Mutations in a nanobody designed against a DinB-like protein

The target is a DinB-like domain-containing protein from Macrococcus.

Target sequence: MNNQYPIGQYEVPTNISNSDVSRWIADITSFPDQLKSILQNISDDQLSNQYREGSWDVRTLVHHMADSHLYGYQRTKLILTEDNPPVSTYKENEWVFLEDSKNDIEDSIQLITGVHNRWASILVNLSEPDLNRTMQHPDNGIVPLKQMLSLYAWHGKHHLEHIKIALS

Starting nanobody sequence: QVQLQESGGGLVQAGGSLRLSCAASGFTFPILLMGWYRQAPGKEREFVAAILGGIYDAYADSVKGRFTISRDNAKNTVYLQMNSLKPEDTAVYYCAALGRRGNSLRFYWGQGTQVTVSS

Predicted complex (target, then binder):
């Protein structure tokens, strides 16, 4: 088992079907409950557990997912309201050293819950034309919404597995 | 209060079939997503199938072609027809729903129903 990529690296999907999109929406909408279930009964000492030597710990992973999924939610709204809007990237490895990443994880769990609840309201009503709308990514070029959903479905599962490994 | 009530689990021989049902009650508005997850002993809960908006279904690769999800919106009930069952399908099957109670949109789980497939 590769603890860095426990479900494999993200790969841009080809030939995206409606079934693929439905699967990714289900993954995104169920994510907060899956996270809370894994973190149920966690002790404060376990927040410092790592999934491999030198990796982020559980605390950092939770805060990172809050930051990352806020971006995914906001990008979804930009794609749906603007014509191929430019989006920014962010330096996740620098963000995790900011002071808010040292906080208790409850604020980030609440943020994830609120973001994903609002995100779900949008995602469950998307049409085929909506899914084909795009954003301009500085590194990846033109990215359709349906492709972006595959990334965030993978990203949530990817880091849930990191947390499971850290707590095992 | 919100409830998801699963039924239809049980013991079946490999190659057999079962039909799971999940009746939803206490939700304020049409349920936006209904589906099934499962958890085998010593394993994590995994996605099985879901219906989004009543027309978009999805399946895990391991069950495609064998399982069919369907939904009766009038009864707020989701079904999982499981055919060609294998011992590796043995798990507790959980109904899942994304729905509203009042103005609060939440993801809800049922208590689960055991499915055991003997060889």
């Amino acid at each position: 088992m590769n603890n860095q990529y426990p479900i494999g690296q993200y790969e841009v999907p080809t030939n995206i079907s409606n079934s693929d999109v439905s699967r990714w929406i289900a993954d995104i909408t169920s994510f907060p409950d899956q996270l809370k279930s894994i973190l149920q009964n966690i002790s404060d000492d376990q927040l410092s557990n790592q999934y491999r030597e030198g990796s982020w710990d559980v605390r950092t992973l939770v805060h990172h997912m809050a930051d990352s999924h806020l971006y995914g939610y906001q990008r979804t709204k930009l794609i749906l309201t603007e014509d191929n809007p430019p989006v920014s990237t962010y330096k996740e490895n620098e963000w995790v050293f900011l002071e808010d990443s040292k906080n208790d994880i409850e604020d980030s769990i609440q943020l994830i819950t609120g973001v994903h609840n609002r995100w779900a309201s949008i995602l469950v009503n998307l049409s085929e034309p909506d899914l084909n709308r795009t954003m301009q990514h500085p590194d990846n070029g033109i990215v359709p919404l349906k492709q972006m959903l595959s990334l965030y479905a993978w990203h949530g599962k990817h880091h849930l597995e990191h947390i499971k490994i850290a707590l095992s | 209060q919100v409830q998801l009530q699963e039924s239809g689990g049980g013991l079946v021989q490999a190659g057999g079939s079962l039909r799971l049902s999940c009746a939803a009650s206490g939700f304020t508005f049409p349920i936006l997503l209904m589906g099934w997850y499962r958890q085998a002993p010593g394993k994590e809960r995994e996605f099985v199938a879901a219906i989004l908006g009543g027309i978009y279904d999805a399946y895990a690769d391991s069950v495609k072609g064998r399982f069919t999800i369907s939904r009766d919106n009038a009864k707020n009930t989701v079904y999982l027809q499981m055919n060609s069952l294998k011992p590796e399908d043995t798990a507790v099957y959980y109904c899942a729903a994304l729905g509203r109670r009042g103005n609060s949109l939440r993801f809800y789980w049922g208590q689960g129903t055991q499915v055991t497939v003997s060889s």

All structures and outcomes described here are computed predictions, not laboratory measurements.

The first candidate, A58V/Y108V, is predicted to bind worse than the starting nanobody, which remains the working design. Binder Ala58 in CDR2 originally rests against target Ser22, while Tyr108 in CDR3 only grazes target Asp33. The candidate cannot be placed reliably, so crowding by the branched valine at 58 is only a possibility.

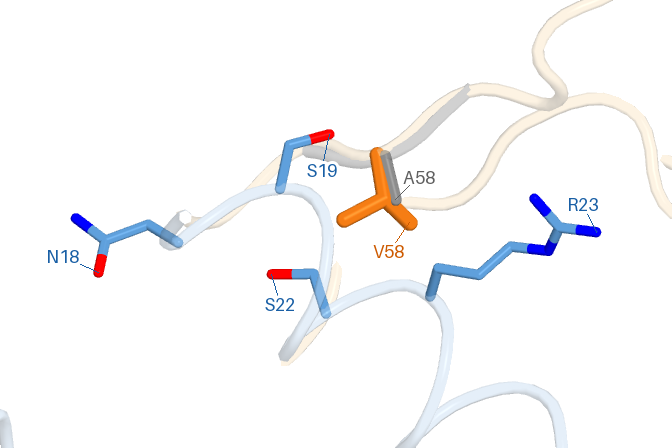
A58V overlaid on the earlier pose near target Ser19, Ser22 and Arg23, with the old side chain gray, the new one orange and target residues blue. Here and below, any dashes link polar atoms that lie close in one sampled model; a bond that most other predictions lack is treated as absent in the text.

F107I/Y108N is predicted to impair binding and is dropped. Binder Phe107 lies across target Thr29 and Ser30, a helical surface that isoleucine may cover less well than a flat ring. The new contacts are uncertain.

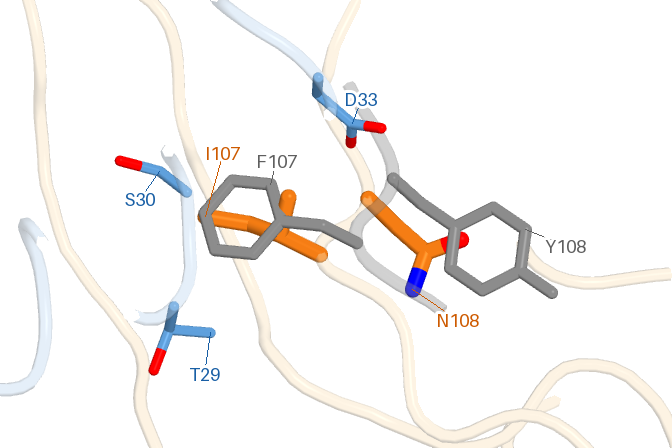
F107I/Y108N beside target Thr29, Ser30 and Asp33.

With L33Y/A58K, the modelled interface deteriorates, and no dependable pose emerges. Leu33 in CDR1 and Ala58 in CDR2 previously meet target Ala26 and Ser22, respectively. Such small partners let the helix come close, perhaps leaving little room for larger side chains.

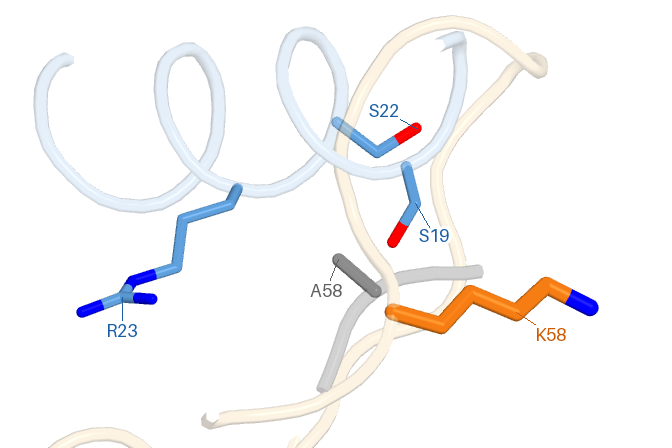
A58K overlaid on the earlier pose near target Ser19, Ser22 and Arg23.

L105T/F107N ranks worse. In the working design, binder Leu105 touches target Ser121 and forms a backbone hydrogen bond to target Asn117. Making both it and binder Phe107 smaller and polar probably sacrifices nonpolar packing, although the resulting arrangement is unresolved.

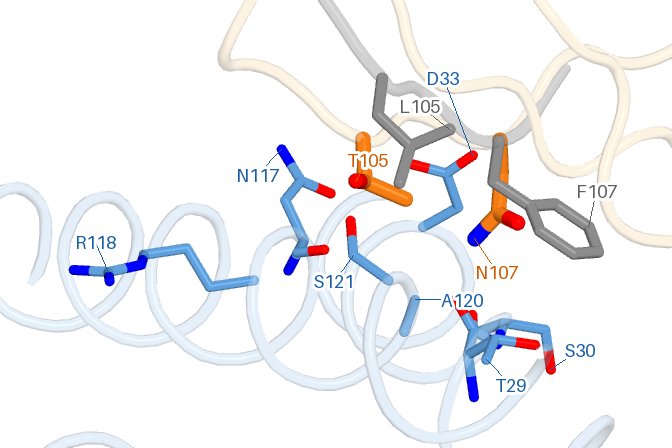
L105T/F107N overlaid on the earlier pose near target Thr29, Ser30, Asn117 and Ser121.

L32V/A58W is predicted to diminish binding. It shortens binder Leu32, which reaches target Val124, and puts a bulky ring where alanine meets target Ser22. Either could be responsible, and the pose is too uncertain to distinguish them.

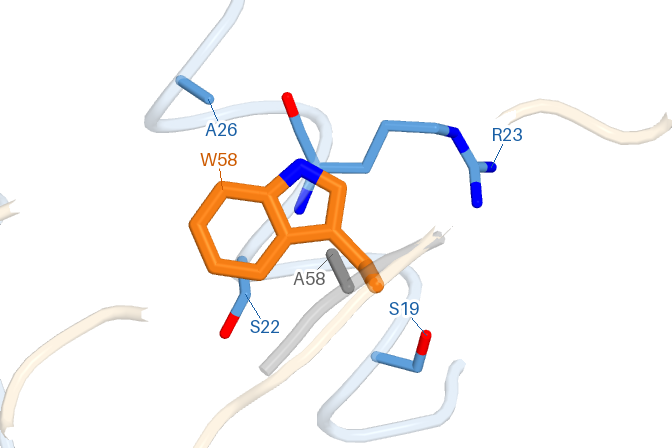
A58W beside target Ser19, Ser22, Arg23 and Ala26.

The candidate L33I/F107L is predicted to bind worse, leaving the starting sequence in place. Its contacts are unclear, but both positions stay hydrophobic, suggesting that shape also matters against target Ala26, Thr29 and Ser30.

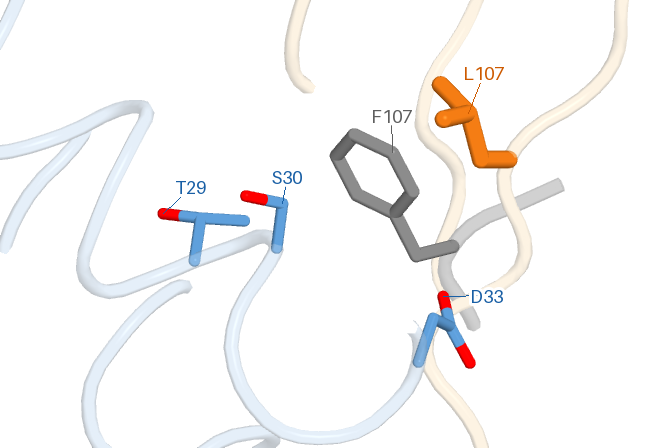
F107L beside target Thr29, Ser30 and Asp33.

G54N/D57T is predicted to improve binding and becomes the working design. Binder Asp57 only brushes target Ser19 and Ser22, whereas Thr57 makes a backbone hydrogen bond to that Ser19. Binder position 54 has no persistent contact before or after. Elsewhere, binder Leu105 gains target Ala120, and binder Leu52 loses target Ile25. The hydrogen bond may explain the gain, but neither mutation is tested alone.

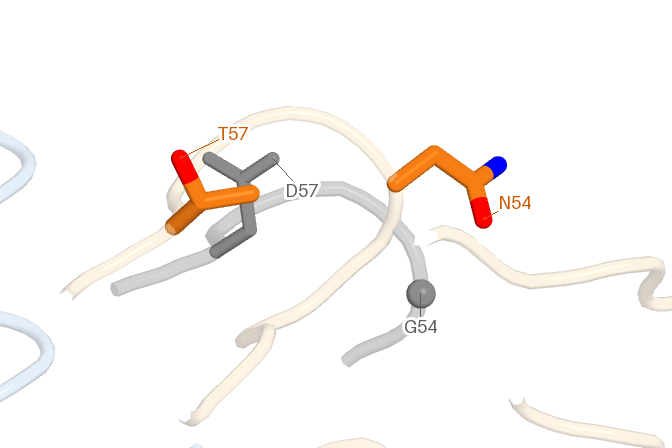
G54N/D57T, with no target residue near enough to be drawn.

G53R/Y56M ranks about the same and is not kept. Binder residue 56 trades target Asn18 for Val21 and Ser22, while binder Arg53, like the glycine before it, finds no stable partner. Packing returns at target Ile25 and is lost between binder Leu105 and target Ala120, so these exchanges may cancel.

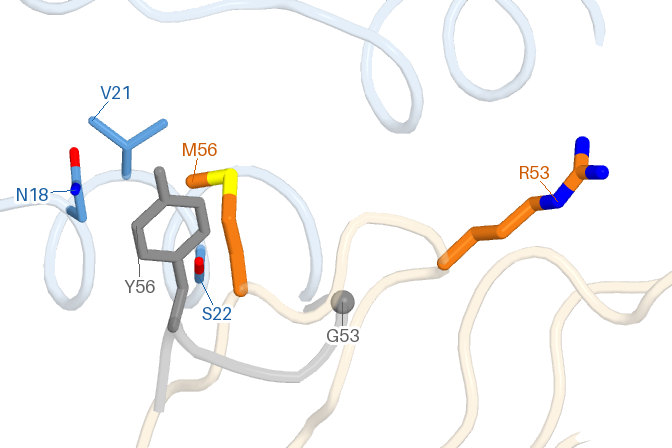
G53R/Y56M with target Asn18, Val21 and Ser22.

L33K/F107Y is predicted to bind far worse. No reliable pose is available, but replacing the leucine against target Ala26 with lysine could bury an unpaired charge. The effect of adding a hydroxyl to the ring over target Thr29 and Ser30 cannot be separated from this.

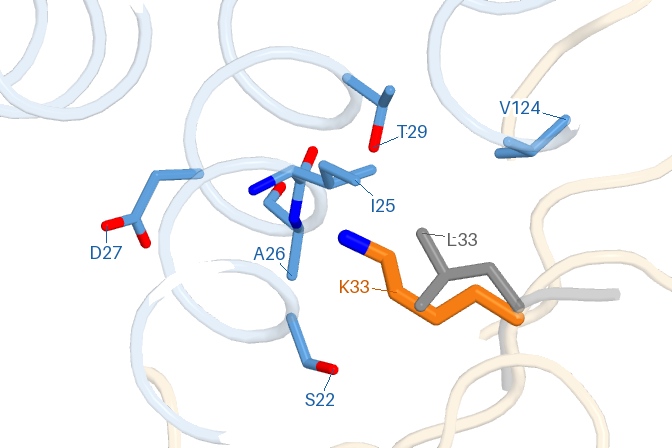
L33K overlaid on the earlier pose near target Ile25, Ala26, Thr29 and Val124.

Under Y59D/L98P, the modelled interface deteriorates. Beforehand, binder Tyr59 skims target Arg23, and binder Leu98 nestles among target Thr29, Ala120 and Val124. Proline could remove that packing and constrain the CDR3 backbone, though the candidate's placement is doubtful.

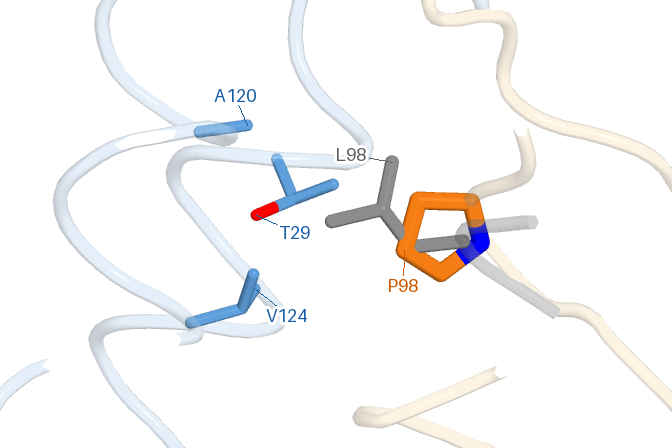
L98P beside target Thr29, Ala120 and Val124.

A58L/F107N ranks far worse and has no trustworthy pose. Binder Ala58 now sits against target Ser19, Ser22 and Arg23, where leucine may not fit. Asparagine also removes the ring covering target Thr29 and Ser30.

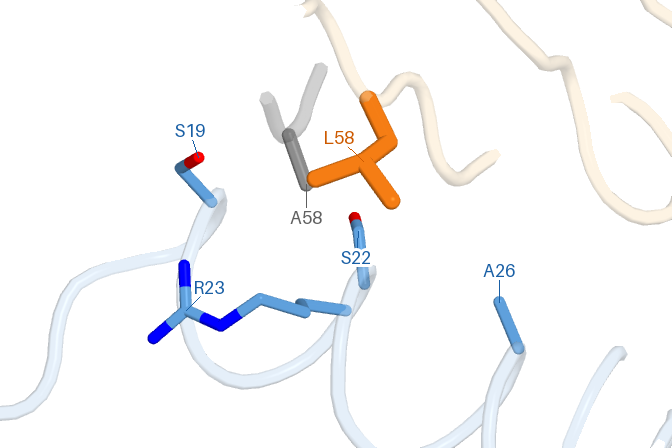
A58L beside target Ser19, Ser22, Arg23 and Ala26.

A58L/F107L is predicted to impair binding severely, again with unresolved contacts. A hydrophobic residue at binder position 107 thus does not rescue the previous pair, consistent with crowding at 58, a need for the ring, or both.

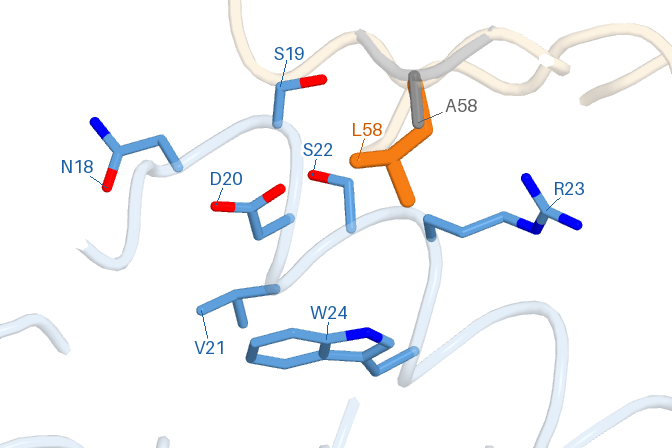
A58L overlaid on the earlier pose along target Asn18 to Trp24.

I55Q/A58G is predicted to boost binding greatly, and both mutations join the working design. Binder position 55 makes no lasting contact in either form, and Gly58 only grazes target Ser19, Ser22 and Arg23. However, binder Leu33 gains target Thr29 and binder Leu52 gains target Ser22 and Ile25, while binder Leu105 releases target Ala120. Removing the methyl group may let neighbouring residues settle against the helix, although the glutamine could also contribute.

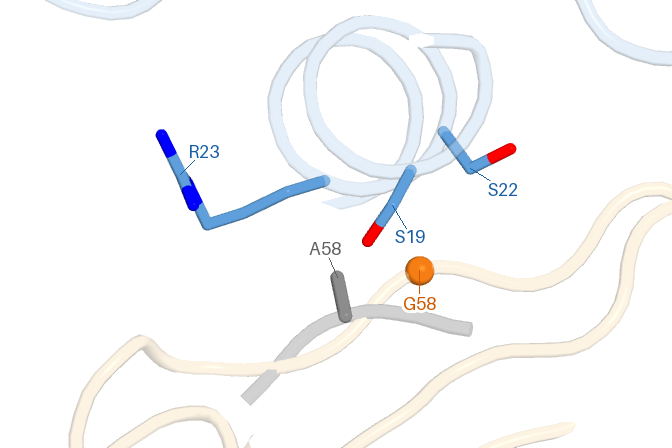
A58G beside target Ser19, Ser22 and Arg23.

L32M/Y59Q is predicted to bind worse. Binder Met32 packs more fully on target Ser121 and Val124 than leucine does. Binder Tyr59, however, makes backbone hydrogen bonds to target Ser19 and Arg23, and glutamine keeps only the former. The salt bridge from binder Asp61 to target Arg23 also disappears, and these losses plausibly outweigh the added packing.

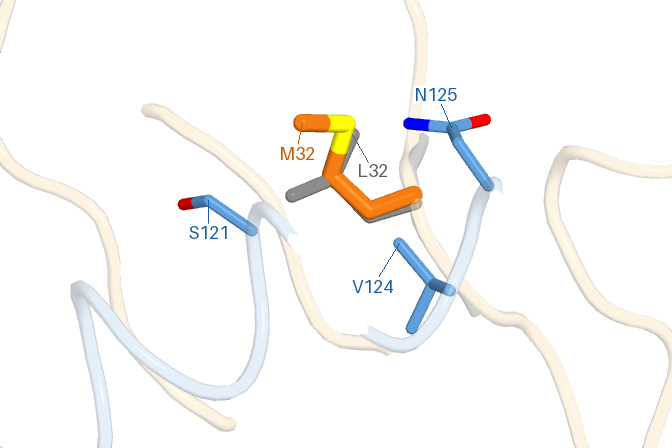
L32M beside target Ser121, Val124 and Asn125.

With G53F/Y59Q, the design ranks worse. Binder Gln59 again lacks the bond to target Arg23, and binder Phe53 loses glycine's backbone-to-backbone hydrogen bond with target Val124. Binder Leu33 and Leu52 also lose some packing. The recurring loss at 59 suggests that tyrosine helps position its own backbone.

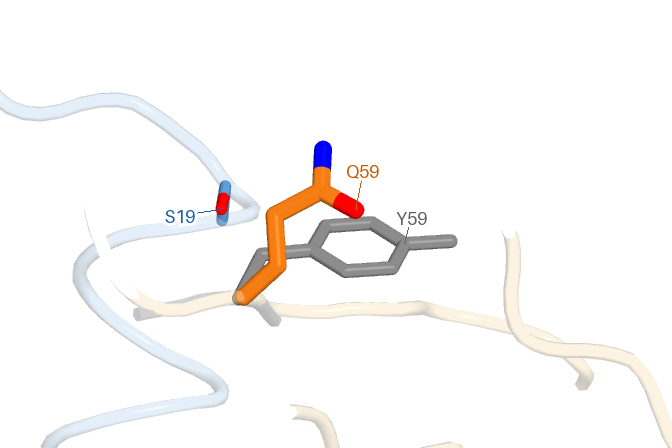
Y59Q beside target Ser19.

L33Y/L98I is predicted to diminish binding sharply and is discarded. Binder Leu33 now lies among target Ala26, Thr29 and Val124, with binder Leu98 sharing that threonine. Tyrosine may overfill this space, but no firm pose supports the inference.

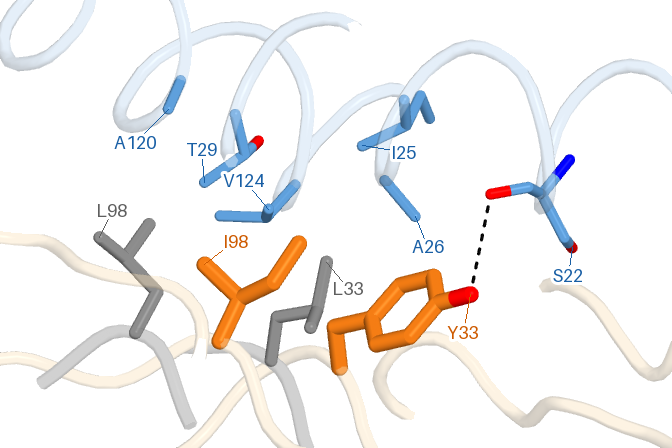
L33Y/L98I with target Ala26, Thr29, Ala120 and Val124.

With G53I/F107Y, the modelled interface improves, and the pair is carried forward. Binder Ile53 replaces glycine's hydrogen bond to target Val124 with hydrophobic packing, while binder Asn54 picks up a bond to that valine's backbone. Binder Tyr107 retains the ring's contacts with target Thr29, Ser30 and Asp33. These features appear to outweigh packing lost by binder Leu33 and Leu52, though neither mutation can be credited alone. Tyrosine's acceptance here points to lysine as the likelier problem in L33K/F107Y.

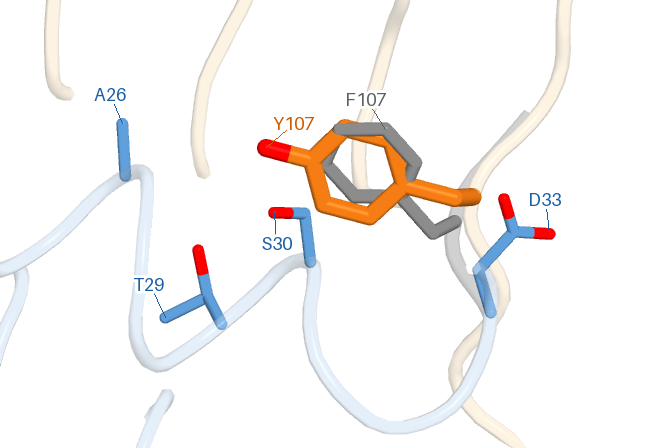
F107Y beside target Ala26, Thr29, Ser30 and Asp33.

Y56M/L98N leaves predicted binding essentially unchanged and is not adopted. Binder Met56 replaces tyrosine's glancing contacts with packing on target Asn18, Val21 and Leu131, and binder Asn98 still meets target Thr29. Binder Leu32 and Leu52 gain packing too, so the contacts do not explain the lack of improvement.

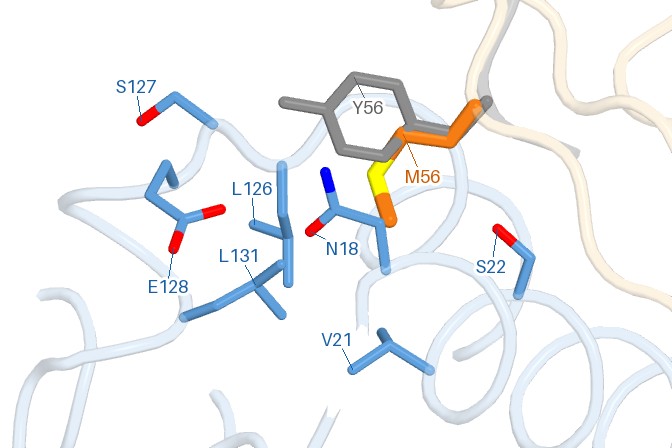
Y56M with target Asn18, Val21, Ser22 and Leu131.

The best design overall carries G53I/G54N/I55Q/D57T/A58G/F107Y. It has a confidently modelled interface and is predicted to bind far better than the start.

Final nanobody sequence: QVQLQESGGGLVQAGGSLRLSCAASGFTFPILLMGWYRQAPGKEREFVAAILINQYTGYADSVKGRFTISRDNAKNTVYLQMNSLKPEDTAVYYCAALGRRGNSLRYYWGQGTQVTVSS

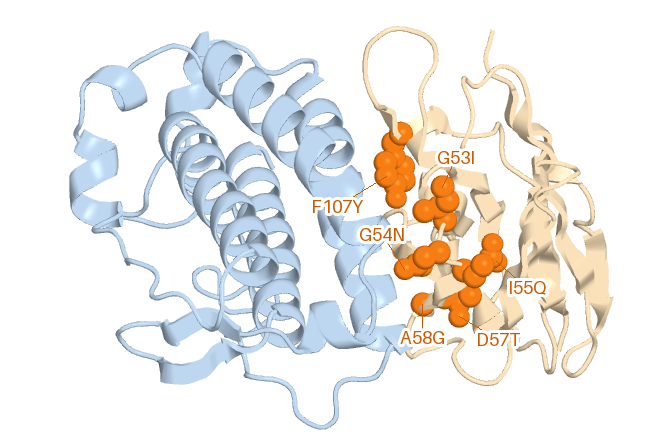
The final complex, with the target pale blue, the binder pale orange and side chains that differ from the start as orange spheres.

The predictions favor a binder that fits closely along the target helix from Ser19 to Asp33. On the binder, this means leucine at 33 against target Ala26, leucine at 52 against target Ser22 and Ile25, glycine at 58, and an aromatic ring at 107 over target Thr29 and Ser30. Binder Thr57 and Tyr59 supply backbone hydrogen bonds to this helix. Nearby, binder Ile53 offers a hydrophobic surface to target Val124, and binder Asn54 bonds to the backbone of target Val124 and Leu126, while binder Leu105 holds target Asn117. The framework contributes Phe47 packing, a Trp109 hydrogen bond to target Asp33, and salt bridges from Glu44 and Asp61 to target Lys164 and Arg23, respectively.

The predictions disfavor enlarging binder position 58, replacing Leu32, Leu33 or Tyr59, and removing the ring at 107, whereas methionine at 56 and asparagine at 98 appear tolerated. Because every candidate changes two residues, each preference remains an inference from paired mutations.